# A nanobody against a Propionibacteriales CBS domain protein

The nanobody (VHH) covers a surface where strands and loops run alongside a helix on its target, a CBS domain protein from Propionibacteriales. Nonpolar side chains lie among acidic ones here, and several backbone groups are open to hydrogen bonding.

Target sequence: MTLVREVMTAGPIGLPEDATLTDAAREMRSKNVGALFTFSDTGVRGMVTDRDIVVRGLAEGADPDTTPVQDVASESLVTVQASSSTDEAARLMQEQGVRRLPVVDGDEVVGLVSLEDLAAR

Starting nanobody: EVQLVESGGGLVQPGGSLRLSCTTSTSIFIFAVTGWYRQAPGKQRELVASIYSPGYIKYADSMKGRFTISRDNARNTVFLEMNNLTTEDTAVYYCNAERLRLRGPPQSYWGQGTQVTVSS

In silico complex, binder last:
């Protein structure tokens, strides 16, 4: 049985809520991820995906160099525990229609897991 | 237990440079937003720089261009390079790591601080 923590991208893969869409796109390329956390002073604010940037940002005419990432982010998060099995993470992704999940240990944010991570062993 | 240890402070003349280091024996820096704060006498602690992921760094506006934050995860060390120092940069500099929570404020860990004094 493989645990999510064994295949996840570890660490706070995200940006402050006032970072721009361009900042987000660059981090997604740099970390080879399709989603990032957004953070405020009070903790995790939400998550932004590459699809959010395209569909909710660029398609609406937003200037990616000035538009805050939080403007297109989702604030409703479905998460998975780092101690959960990769099978459980895959089932949750399917049920929720998502390709990525925030990974938590208790209520601490510890990583991000994607369908590609689950396939990689 | 997480312990952050700063070093590299001291007395420097205006226009000079210092490199601060923050070291820990744990791997906390890969799970935390990390940064440097400073506190001058009689003032509130203020952000100098934070590093959120390897590609994104946030500086306080007044420090941008003079200060550089970096991180060496293999050595569990965070650095602050400070250039072109002025007397207004005199403060105790603190290393900080924050584990982010899904709900509620981050869990913060602080070093003991290292004194930087800019004086002729």
């Amino acid at each position: 049985m493989t645990l999510v923590r064994e295949v996840m991208t570890a660490g706070p893969i995200g940006l402050p809520e006032d970072a721009t869409l361009t900042d987000a796109a660059r981090e997604m390329r740099s970390k080879n991820v399709g989603a990032l956390f957004t953070f405020s002073d009070t903790g995790v604010r939400g998550m932004v995906t590459d699809r959010d940037i395209v569909v909710r940002g660029l398609a609406e005419g937003a200037d990616p160099d000035t538009t805050p990432v939080q403007d297109v982010a989702s604030e409703s998060l479905v998460t998975v525990q780092a101690s959960s099995s990769t099978d459980e993470a895959a089932r949750l992704m399917q049920e929720q229609g998502v390709r990525r999940l925030p990974v938590v240990d208790g209520d601490e944010v510890v990583g991000l897991v994607s369908l590609e991570d689950l396939a990689a062993r | 237990e997480v312990q952050l240890v700063e070093s590299g402070g001291g007395l420097v003349q205006p226009g000079g440079s210092l490199r601060l280091s923050c070291t820990t024996s744990t791997s906390i820096f890969i799970f935390a937003v990390t940064g440097w704060y400073r506190q001058a006498p009689g003032k509130q602690r203020e952000l100098v720089a934070s590093i959120y992921s390897p590609g994104y760094i946030k500086y306080a506006d007044s420090m941008k261009g003079r200060f550089t934050i970096s991180r060496d995860n293999a050595r569990n060390t965070v650095f602050l390079e400070m250039n072109n120092l002025t007397t207004e940069d005199t403060a105790v500099y603190y290393c900080n790591a924050e584990r982010l929570r899904l709900r509620g404020p981050p869990q913060s860990y602080w070093g003991q601080g290292t004194q930087v004094t800019v004086s002729s």

All structures, and all gains, losses and neutral results, are computational estimates rather than measurements. Numbering is sequential along each chain, not by an antibody scheme. Mutations are always in the binder, and each variant is compared with the parent sequence, the best design up to that point.

At the start, binder CDR1 rests near target A10 and P12. CDR2 meets target L15, P16, D18 and the helix carrying E27, while CDR3 reaches target F39, V44 and D107 to V109.

## G55->K + Y56->N

Predicted binding is weaker with G55->K + Y56->N. In the parent sequence, the backbone of CDR2 residue G55 hydrogen-bonds to target E27, and Y56 lies against target L15, P16, A19, D23 and E27. The variant cannot be placed reliably. Lysine may crowd the helix, or asparagine may cover the nonpolar patch poorly, but the effects cannot be separated.

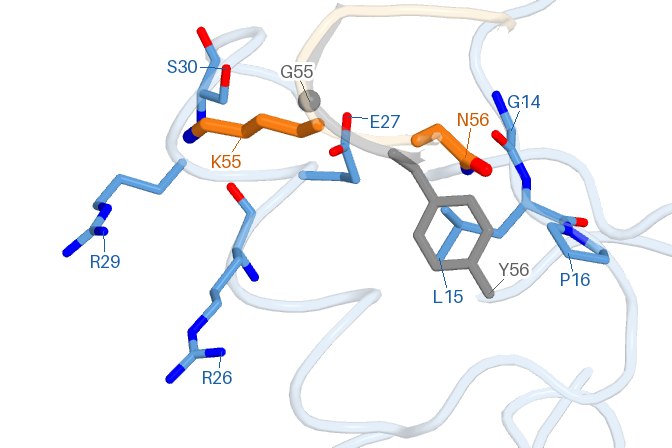
G55->K + Y56->N laid onto the parent's pose near target L15, P16 and E27, with old side chains gray, new ones orange and target residues blue. The close-ups each come from a single predicted structure, whose polar contacts are dashed; a bond that most other predictions lack is treated as absent in the text.

## R101->L

R101->L leaves predicted binding about the same. Both residues at this CDR3 position form a backbone hydrogen bond with target V44, and leucine adds contact with target E108. Backbone pairing does not require a particular side chain, which may explain the tolerance. R101 stays.

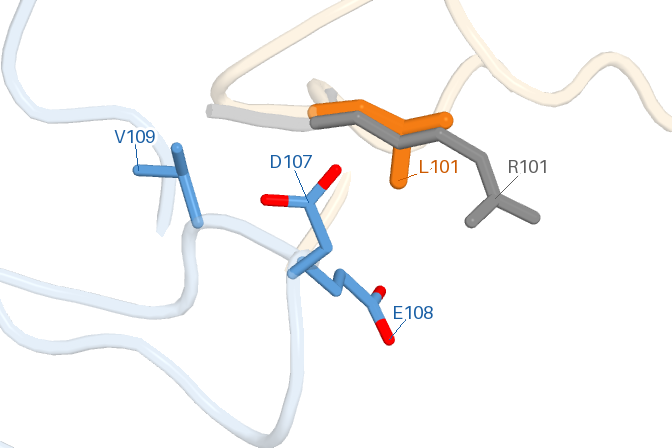
R101->L beside target D107, E108 and V109.

## L102->I + P105->G

There is no clear predicted gain or loss from L102->I + P105->G in CDR3. Isoleucine keeps leucine's backbone bond to target D107 and its contact with T79, and also lies against target V44, V104 and V109. Position 105 only grazes target T42 either way. The added nonpolar contact brings no net benefit in this pair, and neither mutation is kept.

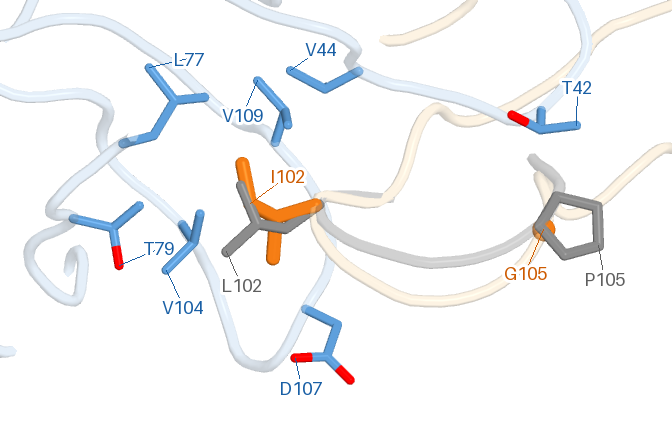
L102->I + P105->G with target T42, V44, T79, V104, D107 and V109.

## L100->A + P105->A

L100->A + P105->A gives a predicted loss. Binder L100 rests on target F39 and pairs its backbone with target V109, whereas P105 hardly reaches the target. No dependable pose emerges for the variant. Losing leucine's nonpolar bulk is the likelier cause, since a variant with glycine at 105 is tolerated, though neither alanine is tested alone.

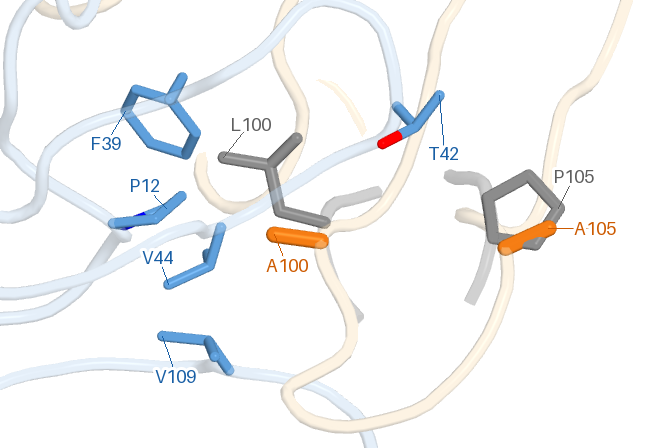
L100->A + P105->A near target P12, F39, T42, V44 and V109.

## S53->N + G55->H

With S53->N + G55->H, predicted binding weakens. Both original CDR2 residues hydrogen-bond to target E27, G55 through its backbone. The variant's position on the target is uncertain, so its contacts cannot be read. Glycine allows tight turns and close approaches that histidine might obstruct, but this pair does not establish which mutation is responsible.

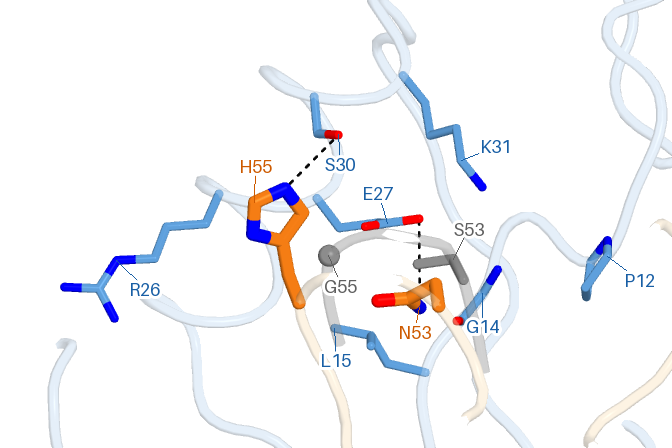
S53->N + G55->H near target P12, G14, L15, E27 and K31.

## Y56->K + P106->S

A large predicted loss follows Y56->K + P106->S, and again no reliable pose is found. Binder Y56 covers the patch around target L15 and P16, while P106 in CDR3 only skims target D41 to G43. A charged lysine may suit that patch poorly despite the acids nearby, and serine may also loosen CDR3.

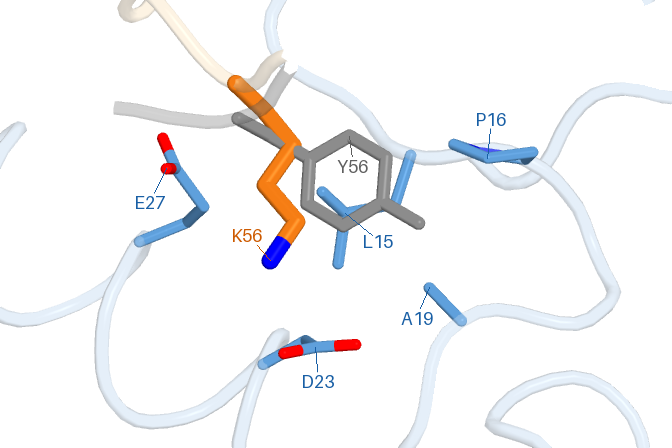
Y56->K laid onto the parent's pose, with target L15, P16, A19, D23 and E27.

## S53->N + K58->R

Predicted binding is much stronger with S53->N + K58->R. Position 53 trades serine's hydrogen bond to target E27 for packing against target P12 and I13 and a backbone bond with G14. Arginine keeps lysine's salt bridge to target D18 and adds contact with P16. Binder Y52 also reaches target L15.

CDR2 appears to sit more closely along this stretch of the target, though the credit belongs to the pair. The result also points to histidine as the likelier problem in S53->N + G55->H. Both mutations enter the parent sequence.

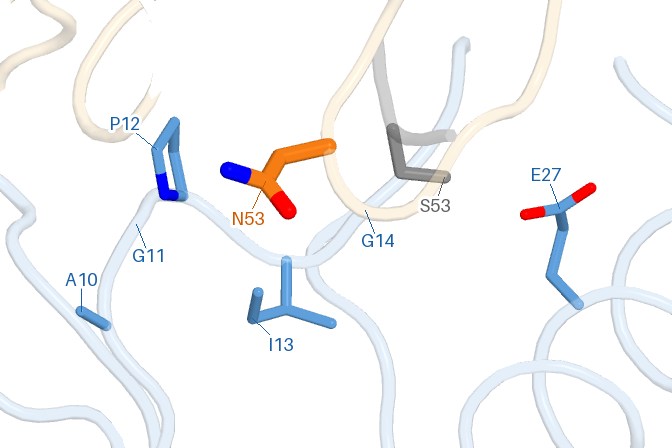
S53->N with target P12, I13, G14 and E27.

## I30->R + N53->S

I30->R + N53->S brings a predicted loss. In CDR1, isoleucine rests on target A10, which arginine merely brushes. Serine at 53 returns to target E27 and gives up asparagine's contacts with P12, I13 and G14, while binder Y52 loses target L15 and F39. This fits a benefit from N53, although the change at 30 may contribute.

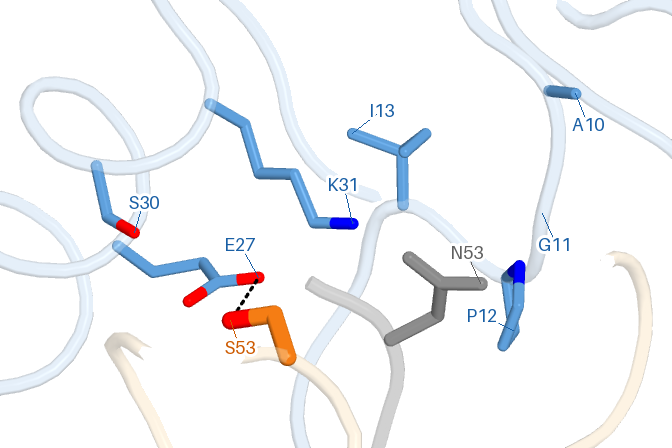
I30->R + N53->S, shown at position 53 with target P12, I13 and E27.

## N53->M

N53->M alone makes predicted binding much weaker. Methionine touches target P12 and F39 but lacks asparagine's contact with I13 and backbone bond to G14. Binder I30 and F31 also lose target A10. The longer side chain probably fits poorly and disturbs the neighboring CDR1.

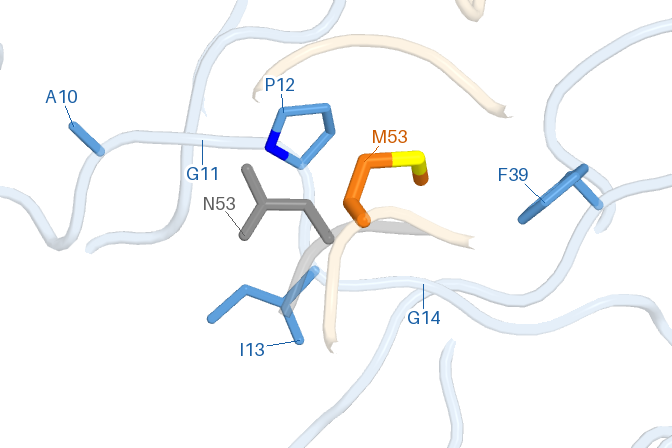
N53->M with target A10, P12, I13, G14 and F39.

## N53->I

The variant N53->I shows a predicted loss, smaller than methionine's. Isoleucine keeps the packing on target P12 and I13, but the backbone bond to G14 disappears, as does the bond from binder G55 to target E27. Touching the same residues seems insufficient, and asparagine's compact, polar side chain may better support the loop's shape.

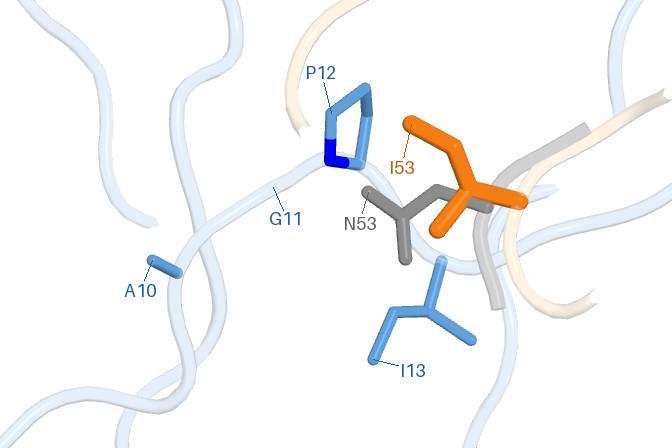
N53->I beside target A10, G11, P12 and I13.

## Y56->L

Y56->L produces a large predicted gain. Leucine keeps tyrosine's contacts with target L15, D23 and E27, including the backbone bond to E27, but no longer reaches P16 or A19. Binder A32 now meets target P12 and F39, and binder P54 meets target L15, while binder I30 and F31 leave target A10.

A smaller nonpolar side chain may let the loops settle more snugly. That reading also fits the predicted losses in variants with polar asparagine or lysine here. L56 joins the parent sequence.

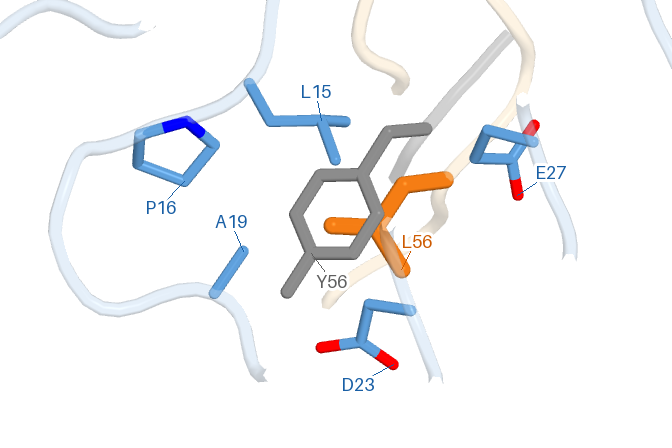
Y56->L with target L15, P16, A19, D23 and E27.

## I30->M

Predicted binding is far weaker after I30->M. Isoleucine and methionine both make only glancing contact with target P12, so direct contacts do not explain the size of the effect. Elsewhere, binder N53 loses target P12 and binder L56 loses its packing on target E27. Isoleucine may help shape CDR1 and thereby position CDR2.

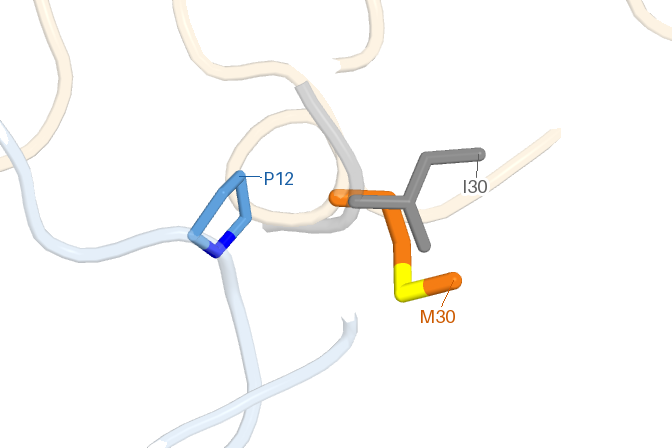
I30->M near target P12.

## A32->V + Q107->R

The pair A32->V + Q107->R strengthens predicted binding. Valine in CDR1 retains alanine's contacts with target P12 and F39 and extends to G14, plausibly filling a small nonpolar space. Binder R99 gains packing on target E108. Neither residue at binder position 107 touches the target consistently, which makes valine the more obvious contributor, though arginine could act indirectly or through its charge. Both are carried forward.

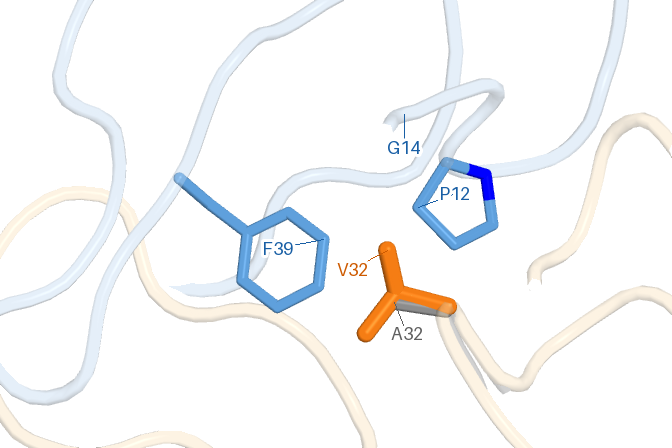
A32->V against target P12, G14 and F39.

## N53->V + R99->F

For N53->V + R99->F, the predicted loss is large. Valine still contacts target P12 and I13 and adds a backbone bond to K31. Phenylalanine in CDR3 lies against target E108 but cannot form arginine's salt bridge, and a new bridge from binder R107 to E108 does not rescue the variant. Both the lost charge at 99 and another nonpolar residue at 53 could contribute.

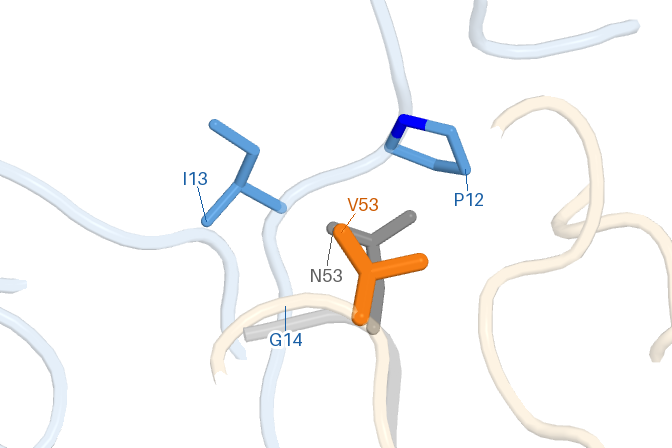
N53->V beside target P12, I13 and G14.

## F29->W + G55->N

F29->W + G55->N results in weaker predicted binding. Tryptophan in CDR1 reaches target K31, whereas phenylalanine only skirts target G11 and P12. Asparagine at 55 touches target R26 in place of glycine's backbone bond to E27. Binder N53 shifts from target P12 and I13 to E27, and binder V32 loses target G14. The added bulk appears to displace the loops.

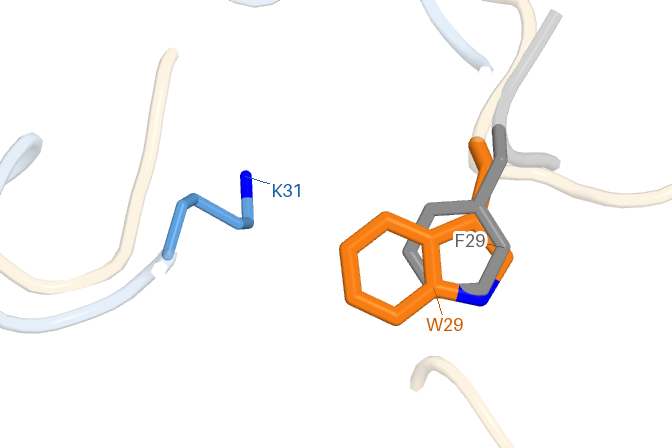
F29->W next to target K31.

## L100->M + P106->H

A predicted loss accompanies L100->M + P106->H. Methionine preserves leucine's contacts with target P12, F39, V44 and V109, exchanging G43 for F37. Histidine at 106 meets target F39 and G43 instead of proline's partner, D41. Binder R101 loses its backbone bond to target V44, suggesting that one or both mutations disturb CDR3. The parent sequence is retained.

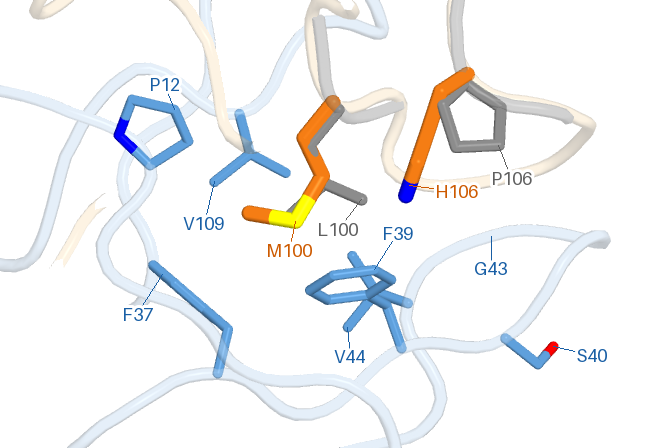
L100->M + P106->H with target P12, F37, F39, G43, V44 and V109.

## The final design

The best design carries A32->V + S53->N + Y56->L + K58->R + Q107->R. Its predicted binding is much stronger than that of the starting nanobody, and its interface is modelled with confidence.

Final sequence: EVQLVESGGGLVQPGGSLRLSCTTSTSIFIFVVTGWYRQAPGKQRELVASIYNPGLIRYADSMKGRFTISRDNARNTVFLEMNNLTTEDTAVYYCNAERLRLRGPPRSYWGQGTQVTVSS

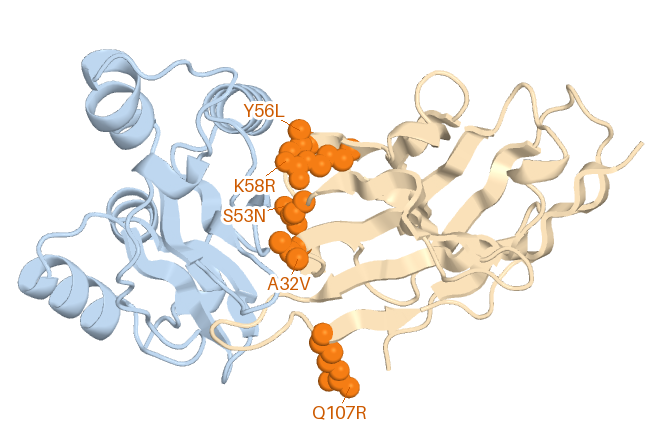
The final complex, with the target pale blue, the binder pale orange and side chains that differ from the start as orange spheres.

## What this target wants from a binder

The predictions favor moderately sized nonpolar side chains on the target's nonpolar patches: binder V32 and L100 around target P12 and F39, and binder L56 against target L15 and the helix. The best-supported individual choices are leucine over tyrosine at 56, asparagine over methionine or isoleucine at 53, and isoleucine over methionine at 30, despite its slight contact.

The favored design also pairs positive charges with target acids, binder R58 with D18 and binder R99 with E108. Backbone hydrogen bonds tie binder G55 and L56 to target E27, and binder residues 100 to 104 to target T42, G43, V44, D107 and V109. Within CDR3, the tested changes at 101, 102 and 105 that keep this pairing with V44 and D107 are tolerated.

The predictions argue against nonpolar replacements for N53. They also discourage replacing G55, placing polar or charged residues at 56, changing L100 or P106, and removing the charge at 99, although those changes are seen only in pairs. Additional contacts alone are a poor guide: the predictions favor side chains that fit while preserving the loops' backbone hydrogen bonds.